Side-chain changes in a minibinder against a bacterial MarR-type protein

The target was a bacterial protein containing a MarR-type helix-turn-helix domain. Its site was mostly helical, with a few loop residues, and mixed hydrophobic patches with polar and charged side chains.

Target sequence: MRKSRRTPAGDALTNLMLDLFRLNSLLLTAGDRLVAPLGLTSARWQILGAIVQVERPQPVAWLARDLGGNRQNVQRIVNDLHAEGLVAFEANPHHRRAQLVVLTDKGRRAFDAAMALQMPWVNSLSEGLAVKDLQTVHRIVAALRTKLESDVEAQT

Starting binder, 83 residues: SEEEADRRAVAILEDAARNSPDPEVREMAREIIDAYRAGDPAEVARLLGGNQLDAQLDGELTLEQRAELREFNLRQGERAFFQ

Folding the sequences together gives this model.
């Protein structure tokens, strides 16, 4: 029996996905270097950002889902951030066992300092890239994320 | 060479398996090493779990060691994907 061939779109998506894996690794390494002077890592920075982006405080389980990460691993980093005074836990009036995670003033200052470093870095990294092209890539990545999240939900 | 890079990554994991103060980190490192030595790159990639490696080892490794393990994980994912 002959093997099926990928469609042209399937081939293009395969190449895109391979580069996305490598780009992710490079971005995490660059983030580690960028924020190391602040006592942060890429992972800690991502968690601080997830806390900042919500309208209301969320529990660790929600943050892990938002980040696409394992709940236990995100809990580990949140506990480290708490021990360093960057986050605090608040009672959850809707779920007694799932404490809410909030930034402290120290955590807000750490996040703001990280973003101040990120701004000139991302401006430099984006030089020579058309805004329209970046927006197209973002739209495609978002569509793929939605397709994959729908597959996970259908199997649960 | 990829073999030399794999040896360096395994050495990082072996040190974590022996010396990490966290029993979950020790267990994870041993499982990854066992999967690698069994020639099972798909299992190595599953155990390292993309961003999960950063979360599990965040406070124990230098940034250079984390970068080394990220490259190791990429090699395992590529090996599993193209098998």

In the starting model, the binder's fourth helix lay against target Thr41, Arg44, Asn73, Arg76 and Ile77, while its fifth helix ran along the target from Arg33 to Thr14. All structures and binding outcomes here were computed, and none was measured. Each variant changed the current lead, the best binder so far, and was compared with it.

The first variant had lysine in place of Arg70. This fifth-helix arginine had rested against target Ser25 and Leu28, hydrogen-bonded to Thr29 and formed a salt bridge with Asp32. The modelled interface deteriorated sharply, and the starting design remained the current lead. No reliable pose emerged, so the new contacts could not be read. Lysine keeps the charge but lacks the broad guanidinium group that can serve several partners, which may have mattered.

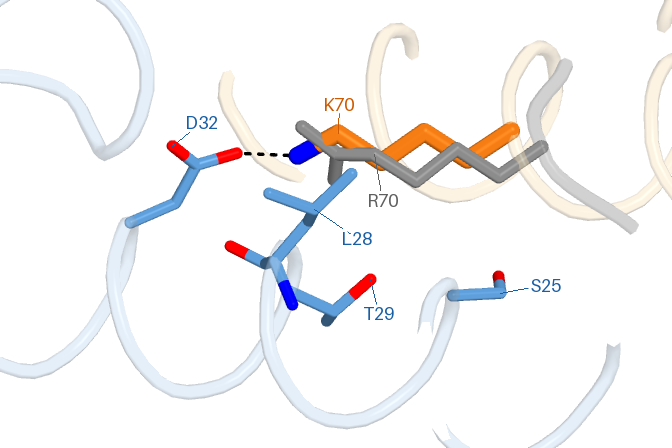
Lysine in place of Arg70 near target Ser25, Leu28, Thr29 and Asp32, with the old side chain gray, the new one orange and target residues blue. Throughout, dashed lines are the polar contacts of just the one model drawn; the description keeps to bonds found in a majority of the models.

Next came threonine in place of Gln52, a fourth-helix residue that had leaned on target Asn70. This variant was predicted to bind more tightly and became the current lead. The threonine only grazed target Asn73, but the backbone of binder Gly50 gained a hydrogen bond to that residue. Binder Glu24 took over from Asp22 in pairing with target Arg76, while binder Gln56 and Asp58 lost hydrogen bonds. The shorter side chain may have let the helix settle differently, though these mixed exchanges gave no clear explanation.

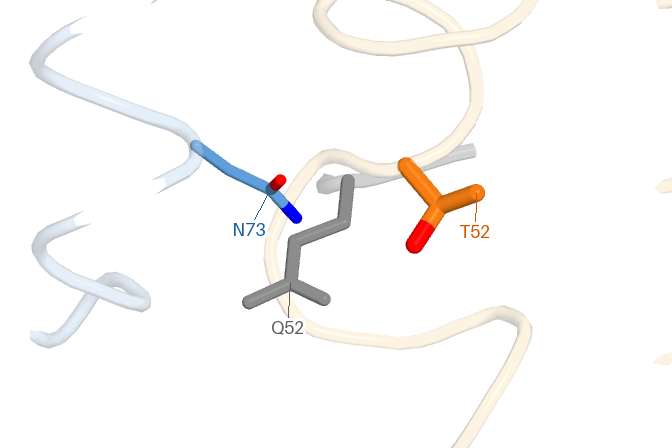
Threonine in place of Gln52 near target Asn73, with the old binder laid onto the new pose.

Aspartate was then put in place of Glu64, which had made no lasting target contact from the fifth helix. The modelled interface improved, and the change was carried forward. Asp64 formed a salt bridge with target Arg33. Both residues are acidic, so the gain probably came from where the shorter side chain held its charge.

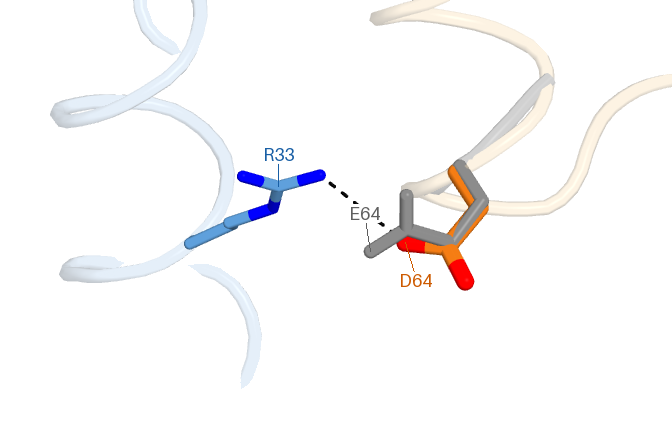
Aspartate in place of Glu64 beside target Arg33.

Another variant combined asparagine in place of Asp22, isoleucine in place of Ala55 and glutamine in place of Leu74. Asp22, in a binder loop, had no stable partner. Ala55, in the fourth helix, had nestled against target Asn73, Arg76 and Ile77, with a backbone hydrogen bond to Arg76, and Leu74, in the fifth, had covered target Phe21 and Arg22. The set was predicted to be severely damaging and was dropped. It gave no trustworthy pose. Crowding by the branched isoleucine or a polar amide against the target's phenylalanine were possible causes, but could not be separated.

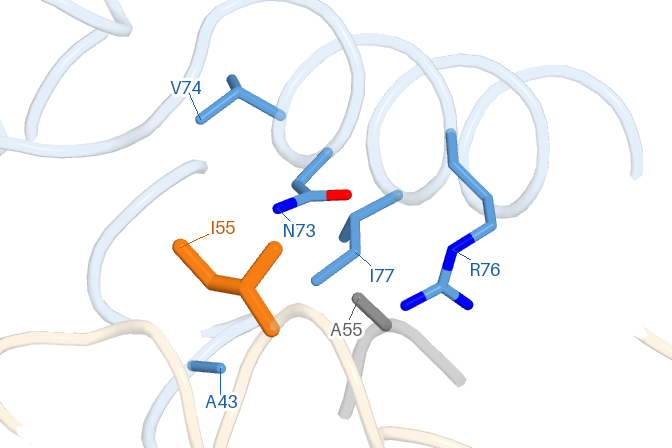
Isoleucine in place of Ala55, with target Ala43, Asn73, Val74, Arg76 and Ile77.

Alanine in place of Asp22 altered that same unengaged loop position alone. The change was predicted to be tolerated, with no real gain, and the current lead stood. Alanine found no partner either, and binder Glu24 lost its salt bridge with target Arg76. In this design, neither the aspartate nor that bridge seemed to contribute much.

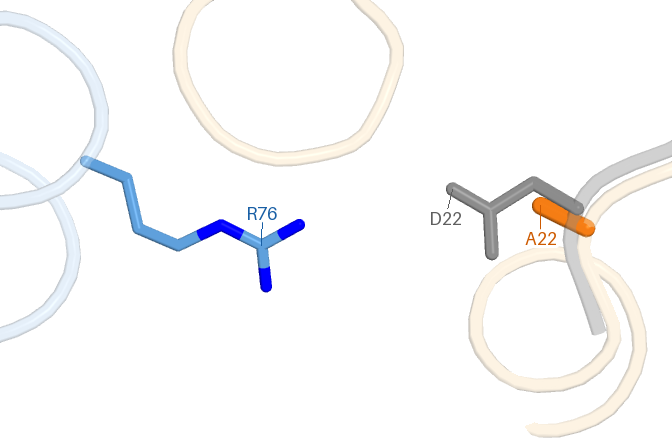
Alanine in place of Asp22, shown with target Arg76.

Lysine in place of Arg70 was then tried on the current lead, where the arginine touched target Leu28 and paired with Asp32. The result was a poorer predicted binder and was not kept. Lysine preserved both interactions, so the local contacts did not explain the decline, although farther along the helix binder Glu78 lost its salt bridge with target Arg22. Positive charge alone appeared insufficient at position 70.

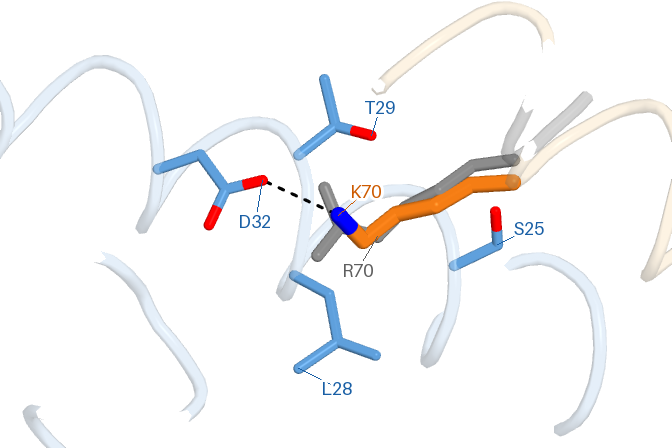
Lysine in place of Arg70, with target Ser25, Leu28, Thr29 and Asp32.

The next variant carried tyrosine in place of Ala55, valine in place of Leu74 and tyrosine in place of Phe82. The alanine had sat against target Asn73, Arg76 and Ile77, the leucine against Phe21 and Arg22, and the phenylalanine, near the binder's end, against Leu18. Together they were predicted to be advantageous, and all three entered the current lead.

Tyr55 reached across target Ala43, Asn73, Val74 and Ile77 and hydrogen-bonded to Gln46. Binder Val74 touched only target Arg22, and Tyr82 stayed on target Leu18. Binder Asn51 gained a hydrogen bond to the backbone of target Leu67, and binder Gln56 returned to target Asn73 and Arg76, while binder Glu24, Gly50 and Asp54 lost polar contacts. A ring with a hydroxyl tip plausibly suited the partly hydrophobic, partly polar surface around position 55, but the gain belonged to the set.

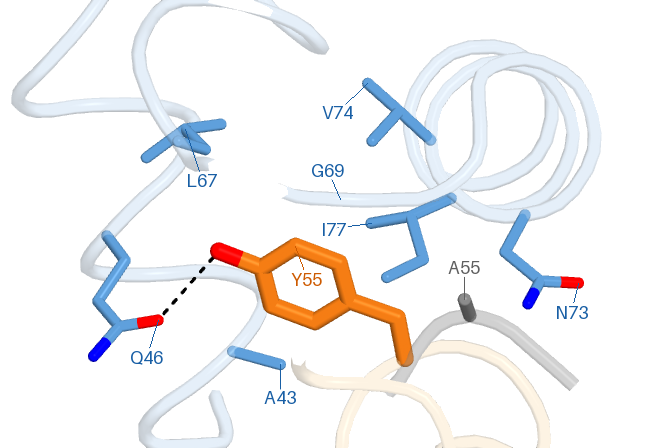
Tyrosine in place of Ala55 among target Ala43, Gln46, Asn73, Val74 and Ile77, with the old binder laid onto the new pose.

Isoleucine in place of Tyr55, leucine in place of Gln56 and proline in place of Leu63 followed. Beside the tyrosine, Gln56 had touched target Asn73 and made a backbone hydrogen bond to Arg76, while Leu63 had lain on target Asp32 and Arg33. Binding was predicted to be much weaker, and the current lead was retained. Ile55 reached only target Asn73, Leu56 had no lasting contact, and Pro63 merely brushed the leucine's former partners. The bond from binder Asn51 also disappeared. Lost packing was a likely cause, and proline may have disturbed the fifth helix too.

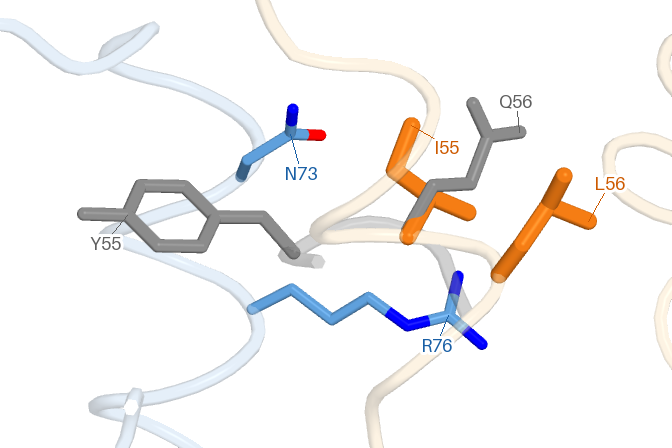
Isoleucine in place of Tyr55 and leucine in place of Gln56 near target Asn73 and Arg76, with the old binder laid onto the new pose.

A further variant had methionine in place of Tyr55, glutamate in place of Gln56 and alanine in place of Arg66. The first two positions had shared target Asn73, and Arg66, in the fifth helix, had formed a salt bridge with target Asp32. The modelled interface deteriorated greatly, and the set was discarded. Met55 lay against target Leu67, Asn73 and Ile77 and bonded through the backbone to Arg76, but missed Ala43, Gln46 and Val74. Glu56 kept the glutamine's contacts, while Ala66 hardly reached target Asp32. Losing the tyrosine's reach and the arginine's charge could both have contributed.

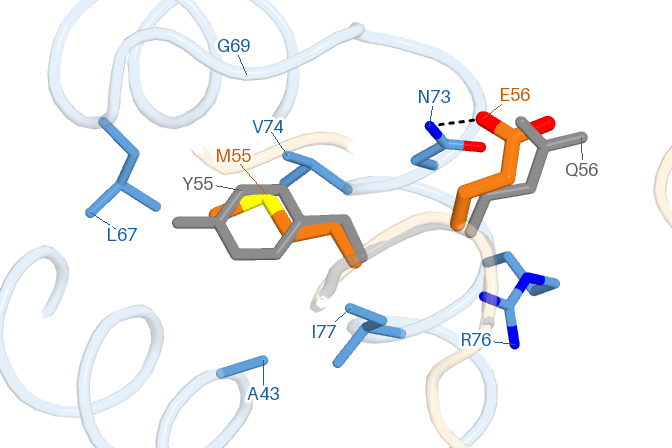
Methionine in place of Tyr55 and glutamate in place of Gln56, with target Leu67, Asn73, Arg76 and Ile77.

Glutamate in place of Gln56 was then examined alone, at the position contacting target Asn73 and Arg76. This variant was predicted to bind more weakly and was set aside. Glu56 kept those contacts and added a hydrogen bond to Asn73, but binder Asp22 lost the salt bridge it had regained with target Arg76. Another negative charge may have been unwelcome so near binder Asp54, Asp58 and Glu60. The decline was smaller than in the preceding set, suggesting that the other changes there had added harm.

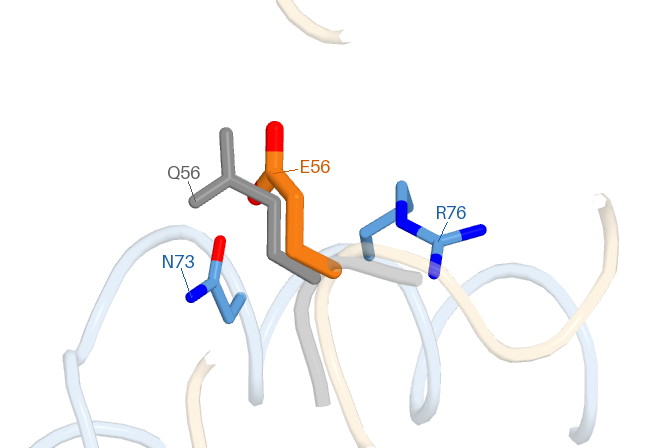
Glutamate in place of Gln56 beside target Asn73 and Arg76.

Serine in place of Asp22 came with alanine in place of Tyr55 and leucine in place of Val74, the latter two restoring starting residues. The aspartate had paired with target Arg76, the tyrosine had spanned target Ala43 to Ile77, and the valine had touched target Arg22. The combination was a poorer predicted binder, so the current lead stayed. Ser22 made no stable contact, Leu74 regained target Phe21, and Ala55 touched target Asn73, Arg76 and Ile77 without reaching Gln46. Binder Asn51 and Gln56 lost their contacts, while Gly50 and Asp54 regained hydrogen bonds. This was consistent with Tyr55 supporting its neighbours, without isolating its effect.

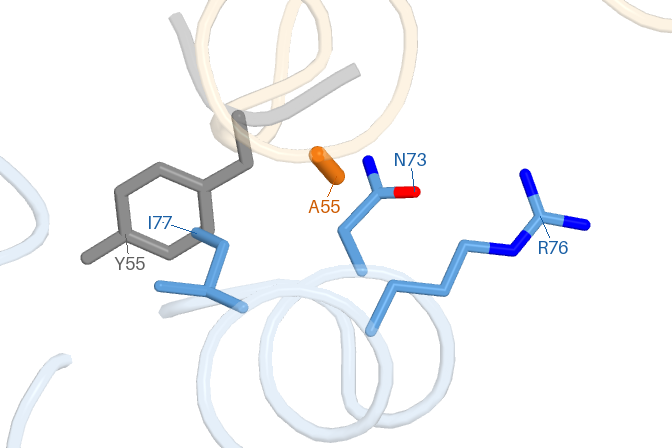
Alanine in place of Tyr55 near target Asn73, Arg76 and Ile77, with the old binder laid onto the new pose.

Isoleucine in place of Tyr82 replaced the ring that had rested on target Leu18. The change was predicted to be damaging and was not adopted. Ile82 had no persistent target contact. Since phenylalanine and tyrosine had both reached the leucine, the length and flat face of a ring probably mattered more than hydrophobicity alone.

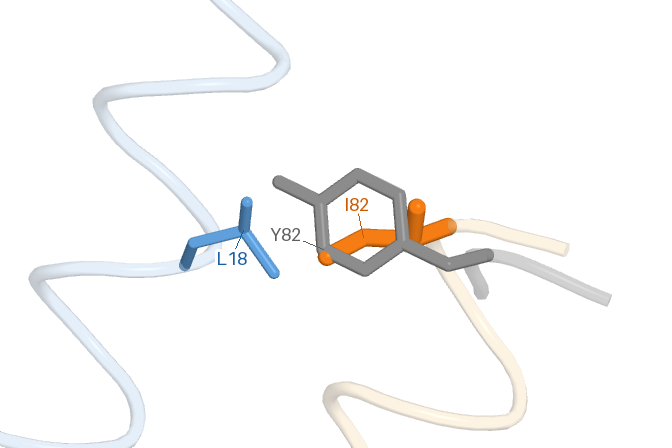
Isoleucine in place of Tyr82, shown with target Leu18.

Leucine was next put in place of Asp58. From the fourth helix, this aspartate had touched target Thr41, Arg44 and Ile77, hydrogen-bonding to the threonine and forming a salt bridge with the arginine. The variant was a far poorer predicted binder and was dropped. Leu58 retained only packing against Thr41. Although similar in shape, it could neither accept a hydrogen bond through its side chain nor balance the arginine's charge, which likely explained the loss.

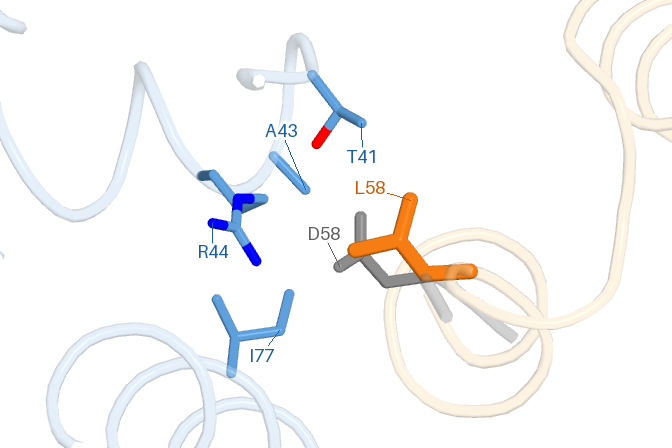
Leucine in place of Asp58, with target Thr41, Ala43, Arg44 and Ile77.

The following variant had leucine in place of Glu24, leucine in place of Arg70 and threonine in place of Val74. Glu24, in the second helix, had skimmed target Gln72. Arg70 had engaged target Ser25, Leu28, Thr29 and Asp32, and Val74 had touched target Arg22. The modelled interface deteriorated steeply, leaving the current lead in place. Leu24 settled against Gln72, and Thr74 added hydrogen bonds to target Ser25 and the backbone of Phe21. Leu70 stayed on Ser25 and Leu28 but lost Thr29 and Asp32, and binder Asn51 and Glu71 lost hydrogen bonds. The lysine variants made removal of the arginine a reasonable suspect, though it was not isolated here.

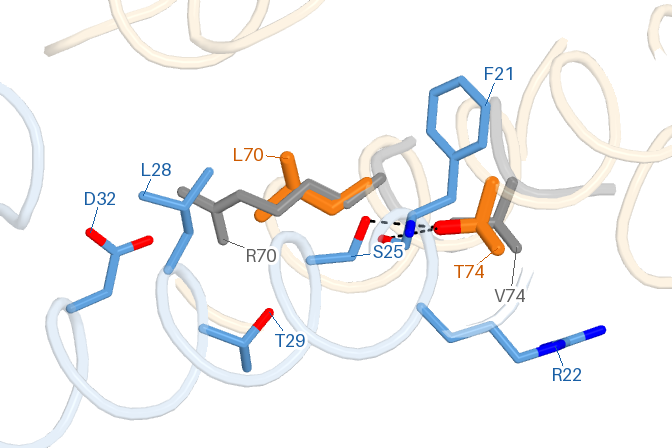
Leucine in place of Arg70 and threonine in place of Val74, with target Phe21, Arg22, Ser25, Leu28, Thr29 and Asp32.

Glutamine in place of Glu71 neutralized a fifth-helix residue that had paired with target Arg22 and hydrogen-bonded to Ser25. The modelled interface was essentially unchanged, and the current lead was kept. Gln71 held the hydrogen bond and gave up the salt bridge. That bridge may have been dispensable because binder Glu78 also paired with Arg22.

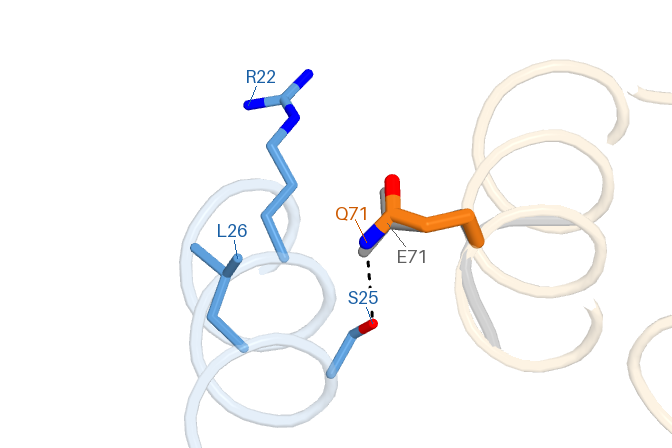
Glutamine in place of Glu71 near target Arg22, Ser25 and Leu26.

Proline in place of Asp58 returned to the position facing target Thr41, Arg44 and Ile77. Weaker binding was predicted, and the change was rejected. Pro58 made no lasting contact, and binder Asn51 and Gln56 lost hydrogen bonds. Binder Thr52 gained contact with target Gly69, while binder Asp54 drew near the like charge of target Asp32. As with leucine, the missing carboxylate was the likely problem, but the contacts did not explain why proline cost less.

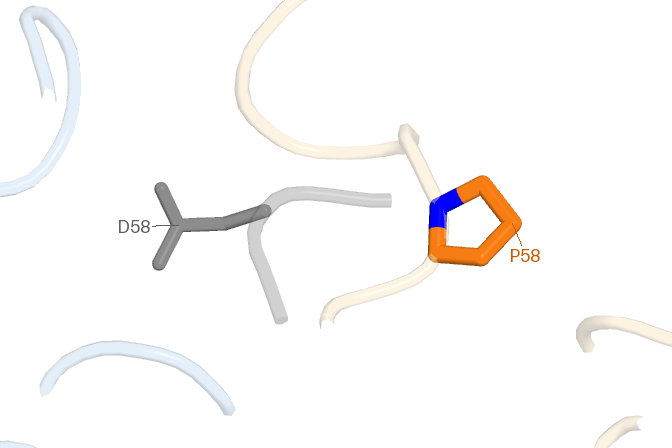
Proline in place of Asp58, with the old binder laid onto the new pose and no target residue close enough to be drawn.

Glutamate in place of Gln56 and leucine in place of Asp58 were then combined with arginine in place of Glu78. The original residues had engaged target Asn73 and Arg76, target Thr41, Arg44 and Ile77, and target Arg22, respectively. This variant was predicted to bind far more weakly and was not carried forward. The pose shifted, with Glu56 moving onto target Thr41 and Ile77, Leu58 losing contact and Arg78 just grazing target Leu18. Binder Tyr55 lost target Ala43 and Gln46, despite new contacts from binder Glu24, Asp54 and Leu57. The first two changes had each been unfavorable alone, so the cost of reversing the charge at position 78 remained uncertain.

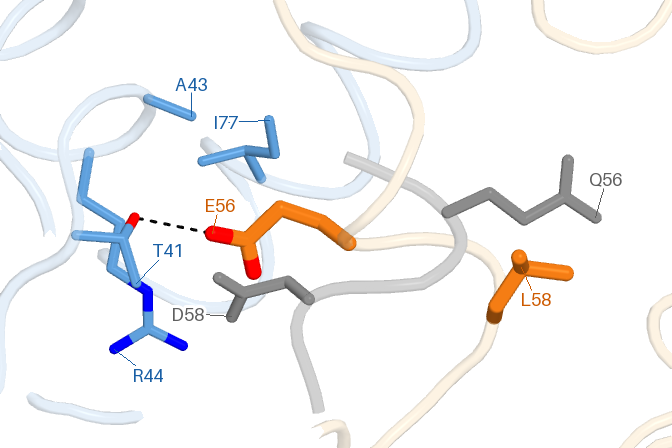
Glutamate in place of Gln56 and leucine in place of Asp58 near target Thr41, Ala43, Arg44 and Ile77, with the old binder laid onto the new pose.

Leucine was also tried in place of Ala67, a fifth-helix residue lying against target Thr29. The change was predicted to be highly damaging, and alanine stayed. Leu67 touched the same threonine and gained no other partner. The contacts did not explain the loss, though a larger side chain might have crowded closely fitted helices.

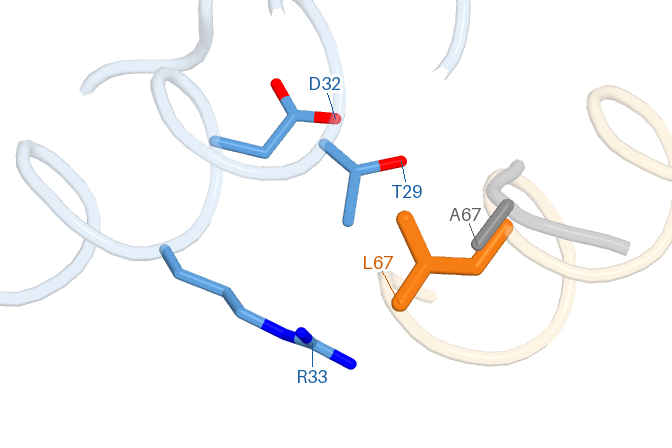
Leucine in place of Ala67 near target Thr29, Asp32 and Arg33.

The best design overall carried threonine in place of Gln52, tyrosine in place of Ala55, aspartate in place of Glu64, valine in place of Leu74 and tyrosine in place of Phe82. It was a far better predicted binder than the start, with a confidently modelled interface.

Final binder: SEEEADRRAVAILEDAARNSPDPEVREMAREIIDAYRAGDPAEVARLLGGNTLDYQLDGELTLDQRAELREFNVRQGERAFYQ

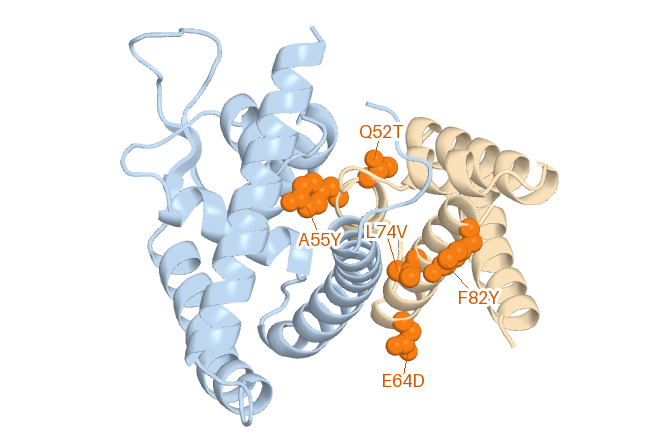
The whole final complex, with the target pale blue, the binder pale orange and side chains that differ from the start as orange spheres.

On the binder's fourth helix, the predictions favored aspartate at 58 against target Thr41 and Arg44, and neutral glutamine at 56 beside target Asn73. Tyrosine at 55, reaching target Gln46 across a hydrophobic patch, was favored too, though it was only ever changed with other positions. On the fifth helix, they favored arginine at 70 for target Thr29 and Asp32, a small residue at 67, and an aromatic ring at 82 on target Leu18. Leu63, Arg66, Glu78 and Phe81 of the binder completed that face but were not tested singly. Thr52 and Asp64 each helped when introduced, although neither was a prominent contact in the final model.

The predictions allowed glutamine at binder position 71 and, in an earlier lead, alanine at 22. They argued against removing the acid at 58, adding one at 56, substituting even lysine at 70, putting leucine at 67 or trading the ring at 82 for isoleucine.